# Tuning a minibinder against a peroxidase-related enzyme

The target, a peroxidase-related enzyme from Micrococcales: MEVPAEDELTEEQRASFASKASTNSVYFRMLSLTPGVTRARSELDNAIFLPRDGMPKAERELAAAVTSKVNDCIYCASVHARKAAGFSKREEEVDALLAAQLERNADWISADLAPLAEGQDERWSAIVTAAAELSRPRPALGAAHLEALRAQGLDDHEITDLLTASAFFAWANRLMLSLGDPSLPDAA

The starting minibinder, 63 residues long: MLKRLKEKLKLFKNALKRVKEYDKKYSEENDSDYGDIWIEAFEDFDEIINAAIFAFKKLLKEV

Predicted starting complex, target first:
Amino acid sequence: MEVPAEDELTEEQRASFASKASTNSVYFRMLSLTPGVTRARSELDNAIFLPRDGMPKAERELAAAVTSKVNDCIYCASVHARKAAGFSKREEEVDALLAAQLERNADWISADLAPLAEGQDERWSAIVTAAAELSRPRPALGAAHLEALRAQGLDDHEITDLLTASAFFAWANRLMLSLGDPSLPDAA
Amino acid sequence: MLKRLKEKLKLFKNALKRVKEYDKKYSEENDSDYGDIWIEAFEDFDEIINAAIFAFKKLLKEV
């Protein structure tokens, strides 16, 4: 599939992005081949990640990074972990998440995801665990995960933000891996 | 919680509707599976959201 150059984008394609900076991204230019669909993705992205109320932005980005680690989308994991570090200033915790080694079986169903939560405090451990268990090929999020989040002070709005950030990245990771995953790119 | 999840799910269902409408138009002009990639990716999202709704409904029944 041929990627349009930056100067080859139409007005409709440019308008399909959440950010003007997306024109610098090979991945987003590839998405823009279907600009109506890309606009829908951008509207979802903005609805989940731009609001200032609800779950703190750092923690929404953390959930996205966790889902991306589970799905082995290295690009998405790196980008969103670095945003989580930027918003939180918790670089060591983010480094630990990115460095976590996951042992995967052939179908990824029975992977032990506990390493993702190592080095995190109680609040981030609850968030990481819930996002990871939700993101399995067969989602394993249960009542105990929700109770752990509530014990860490997350209200219904914040838990909803966590769940939707992870869910958004289930399809965003699939799109990235299918359309043009640049293995381990620099910060976009 | 369930109400907020349903509101967010409505946004995703609207996005899926737009994907299907575009794929229909695109397949008339092209011999490509590009739209199918979007639909398959959205199915992963749909499965996860339904699992979250199911888990939350089980939590609410713990009365």

The site on the target is mostly helical. It includes acidic residues such as D53, D156 and D161, hydrophobic ones such as L44, A167, W171 and L179, and loops at the N-terminus and around P139. Every structure and binding outcome here comes from a computer model's assessment of the interface, and none is measured.

## Round 1: F42W

Does F42W weaken or strengthen the binder's grip?

Prediction: Neither. The model cannot confidently place the binder with either aromatic residue in helix 2, so the starting design remains the running best.

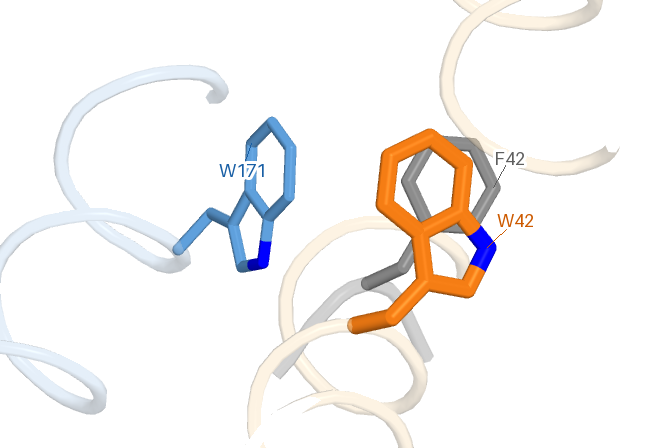
F42W beside target W171, with the old side chain gray, the new one orange and the target blue. Only one of the repeated predictions is pictured each time, with dashes for its possible hydrogen bonds; the text counts only contacts that most of the models share.

## Round 2: K8R

Would K8R make a stronger or weaker binder?

Prediction: Far stronger. The binder now settles into a defined pose. R8, in helix 1, forms a salt bridge with target D161 and hydrogen bonds to target T164 and the A47 backbone. Lysine is also positive, so arginine's reach and broad hydrogen-bonding tip probably make the difference. K8R is carried forward.

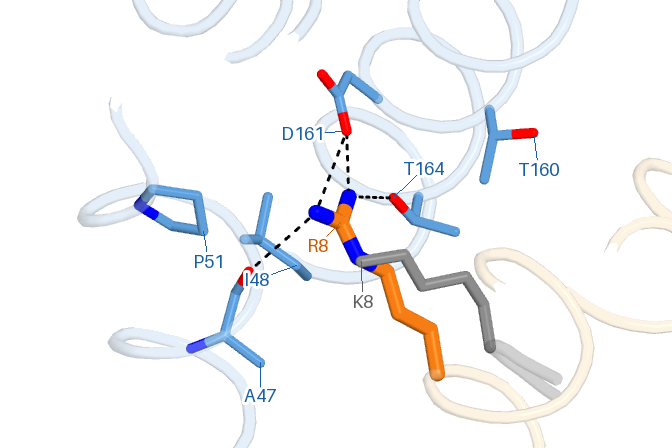
K8R with target A47, D161 and T164.

## Round 3: R4Y

Is the running best improved by R4Y?

Prediction: It appears not; binding worsens. Tyrosine still rests against target H157 and T160 but gives up arginine's salt bridges to D53 and D161. This acidic patch seems to favor a positive charge on helix 1.

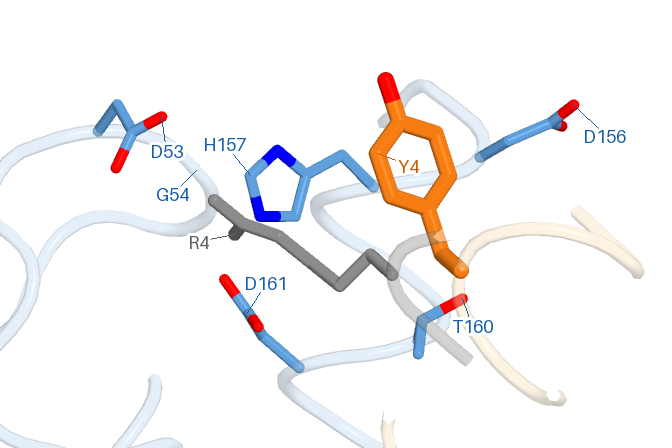
R4Y with target D53, H157 and D161.

## Round 4: L11A/I48V/L59P

Does L11A/I48V/L59P make the binder less effective?

Prediction: Yes, far less. No reliable pose survives. Previously, L11 touched target E43 and L44, binder I48 met target A167, and L59 met target L146 and R150. Smaller side chains may loosen that packing, and proline may disrupt helix 3, but their effects cannot be separated.

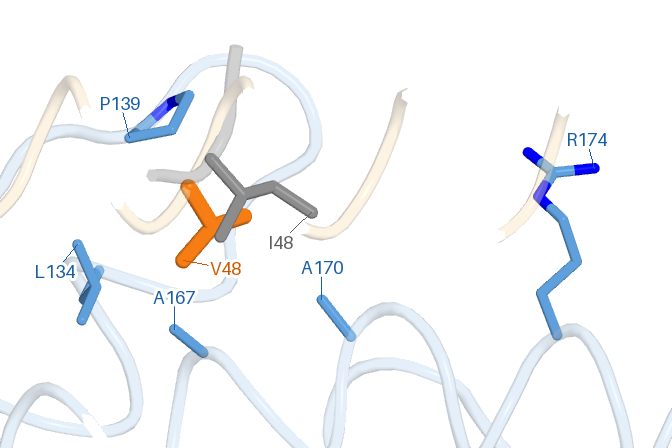
I48V with target A167, A170 and R174.

## Round 5: Y34W/A41V/F42Y

What should Y34W/A41V/F42Y do to binding strength?

Prediction: Probably nothing. In the binder's loop, W34 keeps most of tyrosine's packing but loses its hydrogen bonds to the target's M30 and L31 backbone. V41 reaches target W171 as position 42 lets go of it. The running best stands.

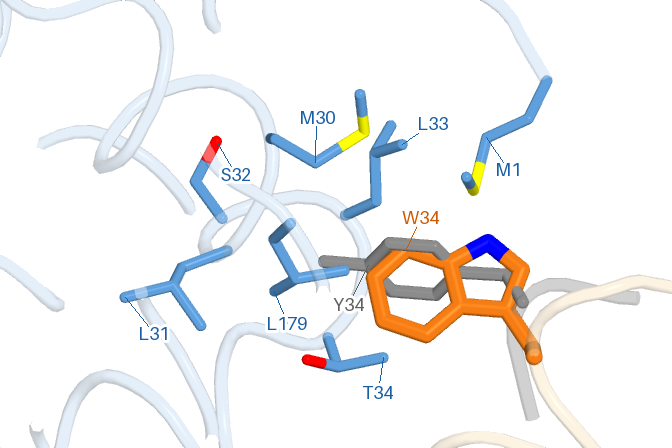
Y34W with target M1, M30 and L33.

## Round 6: A41V

Does A41V alone loosen or tighten the grip?

Prediction: Neither; it is essentially unchanged. This helix 2 position trades target R174 and L175 for S178, apparently an even exchange, and alanine stays.

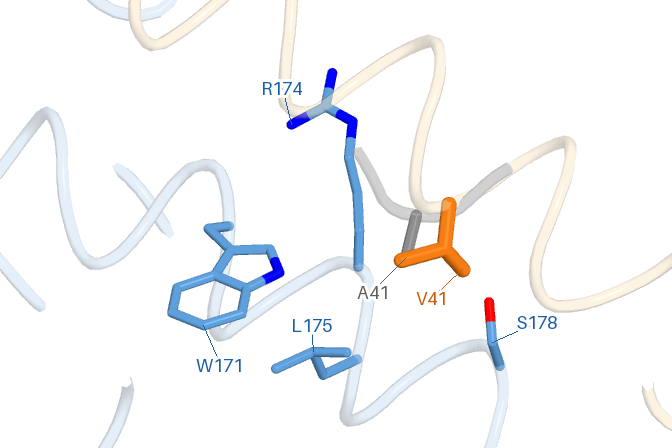
A41V with target R174, L175 and S178.

## Round 7: R4Y/Y34L/W38L

With R4Y/Y34L/W38L, is the binder stronger or weaker?

Prediction: Weaker. The R4 salt bridges disappear, both leucines cover less of the target than the aromatics did, and the pose shifts. R4Y is unfavorable alone, so the leucines' share is unclear.

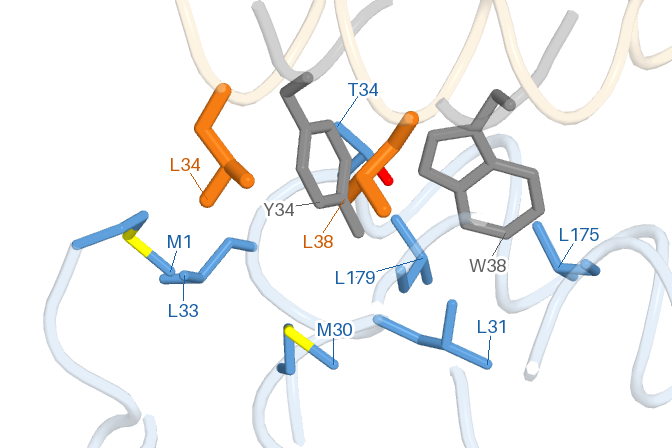
W38L and Y34L with target M1, L31, L33 and T34.

## Round 8: W38Y/A41N/A51K

Is W38Y/A41N/A51K an improvement?

Prediction: Apparently not; binding stays level. Y38 preserves tryptophan's hydrogen bond to target T34, N41 adds one to target S178, and K51 touches target P139 as alanine did. The added bond brings no evident net gain, and nothing is carried forward.

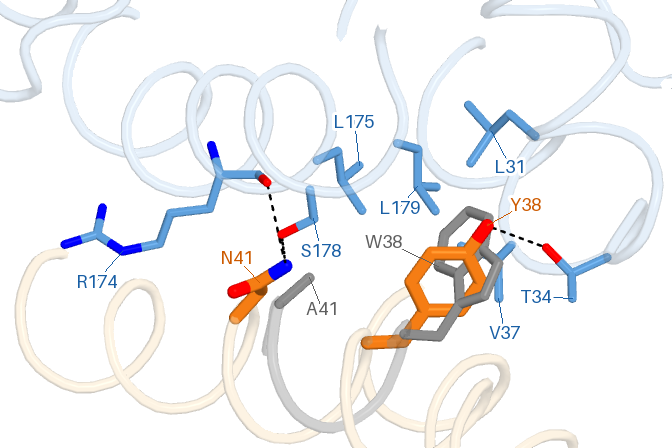
W38Y and A41N with target T34, R174 and S178.

## Round 9: Y34T/A55D

Does Y34T/A55D leave the binder less effective?

Prediction: Yes, much less. Threonine only grazes the target where tyrosine packed broadly. In helix 3, aspartate loses alanine's contact with target L141 and brings charge to a nonpolar spot. Either could explain the drop.

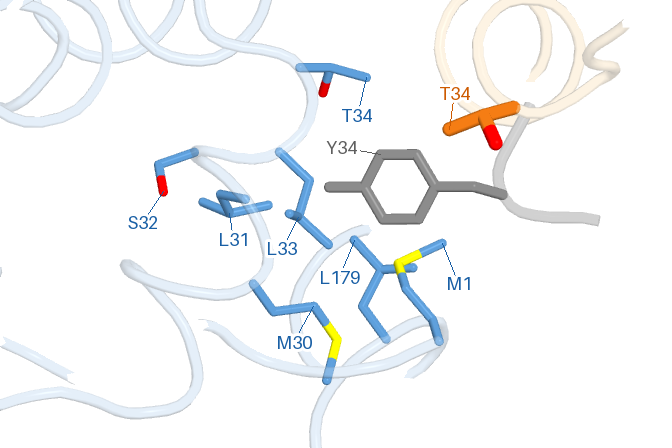
Y34T with target M30, L33 and T34.

## Round 10: R8Q/A52G/A55P

What would you expect from R8Q/A52G/A55P?

Prediction: Probably weaker binding. Glutamine keeps the hydrogen bond to target A47 but loses the links to D161 and T164. Glycine and proline only brush the target leucines that the alanines rested on, and both tend to destabilize helices.

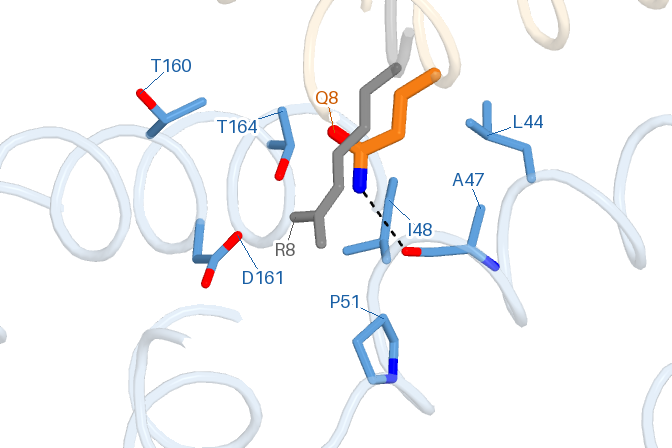
R8Q with target A47, D161 and T164.

## Round 11: Y34V/F45Y

Does Y34V/F45Y weaken or strengthen the hold on the target?

Prediction: It weakens it greatly. The binder can no longer be placed with confidence. Valine lacks the reach of Y34, while F45Y adds a hydroxyl to a ring that lay against target W171. Both are plausible causes.

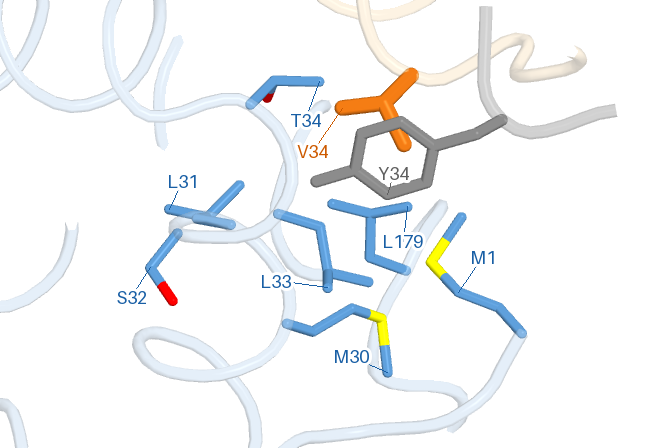
Y34V with target M30, L33 and L179.

## Round 12: R8S/A15V/I48Y

Would R8S/A15V/I48Y give a stronger or weaker binder?

Prediction: Weaker. V15 adds contact with target A40, and Y48 hydrogen bonds to target R174. Serine keeps a hydrogen bond to target T164 but loses the D161 salt bridge, which may outweigh those gains.

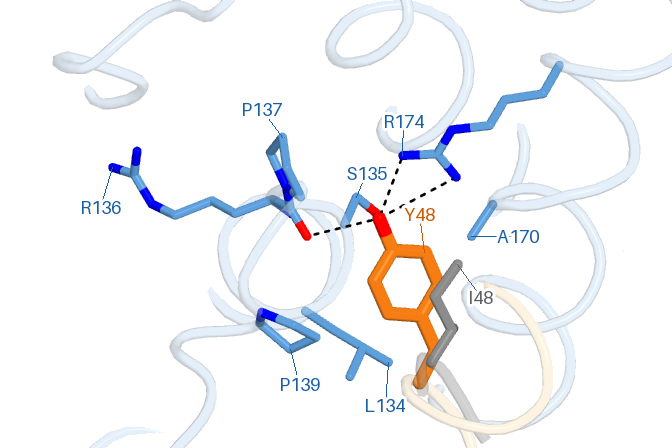
I48Y with target P137, A170 and R174.

## Round 13: L2H/R4Y/E62D

Does L2H/R4Y/E62D improve the binder?

Prediction: It seems not; binding worsens. Histidine loses leucine's packing against target D156 and H157, and the R4 salt bridges vanish again. E62D removes a close approach to the like-charged target E147, but any relief appears insufficient.

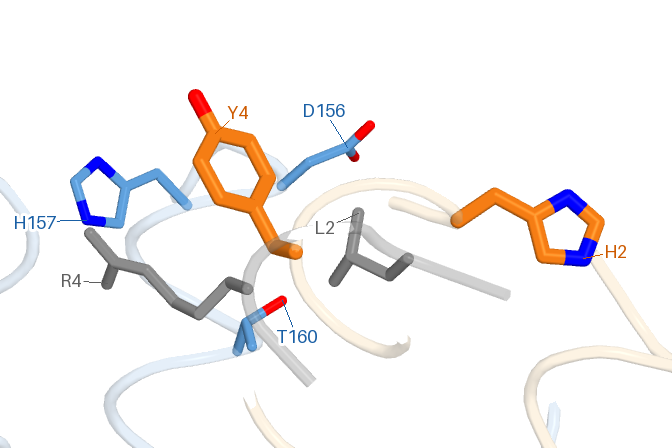
R4Y and L2H with target D156, H157 and T160, the old binder laid onto the new pose.

## Round 14: L11R

Is the binder less effective with L11R?

Prediction: Yes, far less. Its placement becomes uncertain. Although target E43 offers a nearby negative charge, leucine's packing against that residue and target L44 seems to matter more than a possible salt bridge.

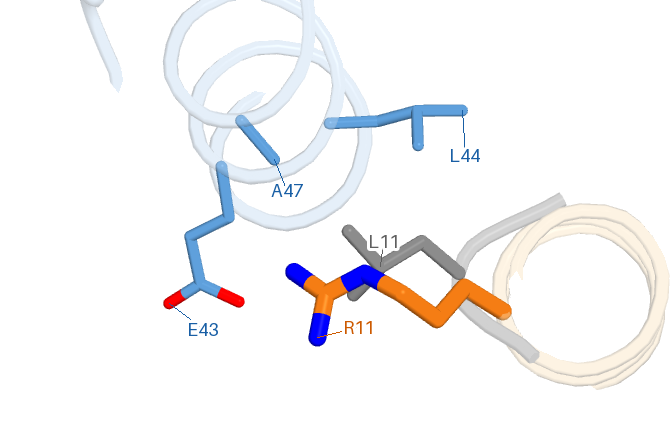
L11R with target E43, L44 and A47.

## Round 15: L11I/D44I

What, if anything, should L11I/D44I do to binding?

Prediction: Probably weaken it sharply. Again no dependable pose emerges. Isoleucine keeps position 11 hydrophobic but changes its shape, while replacing binder loop residue D44 removes a salt bridge to target R174. Neither effect is isolated.

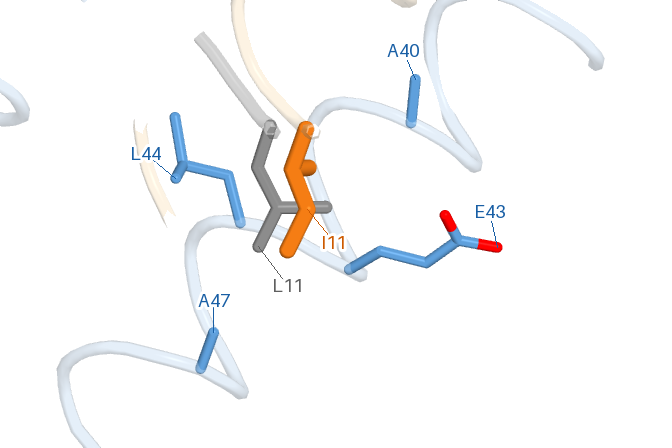
L11I with target A40, E43 and L44.

## Round 16: F42Y

Does F42Y alone weaken or strengthen the grip?

Prediction: Neither. Tyrosine only skims target W171, where phenylalanine packed, suggesting that this contact contributes little in the current pose. Binder F42 stays.

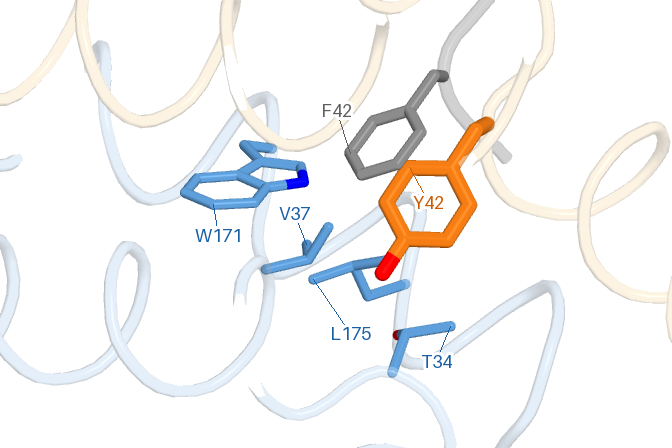
F42Y with target V37, W171 and L175, the old binder laid onto the new pose.

## Round 17: L5Q/W38L/A51K

Is the binder stronger or weaker after L5Q/W38L/A51K?

Prediction: Stronger. Q5 adds a hydrogen bond to target T160, and K51 hydrogen bonds to the backbone of target S135 and R136. L38 exchanges tryptophan's broad contacts for target L179, and the pose shifts. That shift may let K51 make bonds it lacked in round 8, though no substitution can take sole credit. All three join the running best.

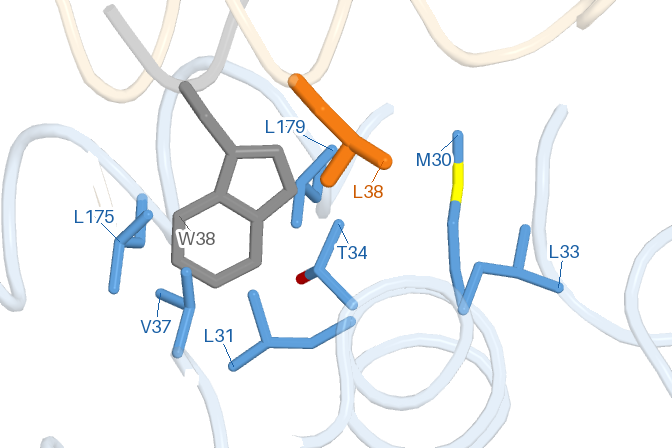
W38L with target L31, T34, L175 and L179.

## Round 18: I48V/A52L

Is the running best improved by I48V/A52L?

Prediction: It appears so. In helix 3, L52 sits against target A167, which alanine hardly reached, while V48 retains contact with target A170 and W171. Elsewhere, K51 gains a hydrogen bond to target L134, and R8 loses its bonds to target A47 and T164. Better filling of the interface may explain the gain, and the pair is kept.

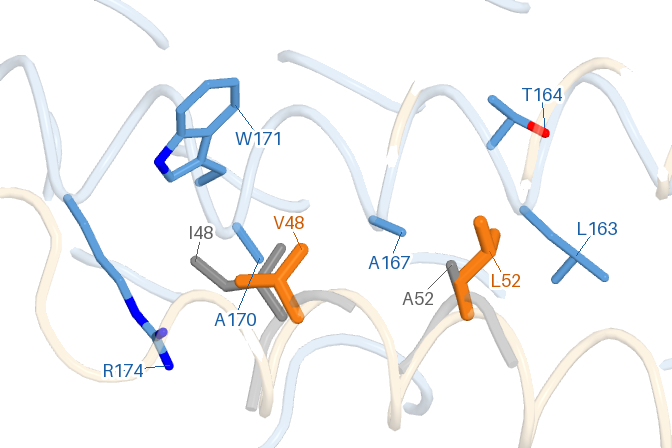
I48V and A52L with target A167, A170 and W171.

## The final design

The overall best carries L5Q/K8R/W38L/I48V/A51K/A52L. Its modelled interface is confident, and it is predicted to bind far better than the start.

Its sequence: MLKRQKERLKLFKNALKRVKEYDKKYSEENDSDYGDILIEAFEDFDEVINKLIFAFKKLLKEV

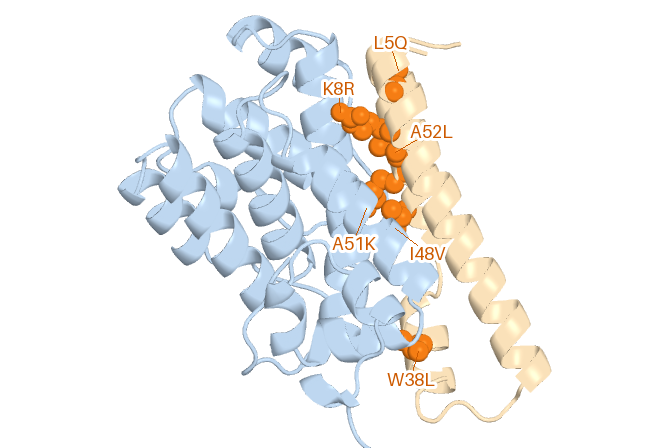
The final complex, with the target pale blue, the binder pale orange and the substituted side chains as orange spheres.

## What this target wants

The predictions favor arginines at binder positions 4 and 8, facing the target's acidic patch around D53 and D161, and leucine at 11 against target L44. Single substitutions support each choice.

Combined substitutions suggest a large aromatic at binder position 34, phenylalanine at 45 against target W171, and valine at 48 paired with leucine at 52. Glutamine at 5, leucine at 38 and a backbone-bonding lysine at 51 are favored as a set. Positions 41 and 42 tolerate the modest changes tried.

The predictions argue against giving up the arginine salt bridges or putting arginine at 11. With less certainty, they also advise against shrinking residue 34, or placing proline, glycine or aspartate on the contact face of helix 3.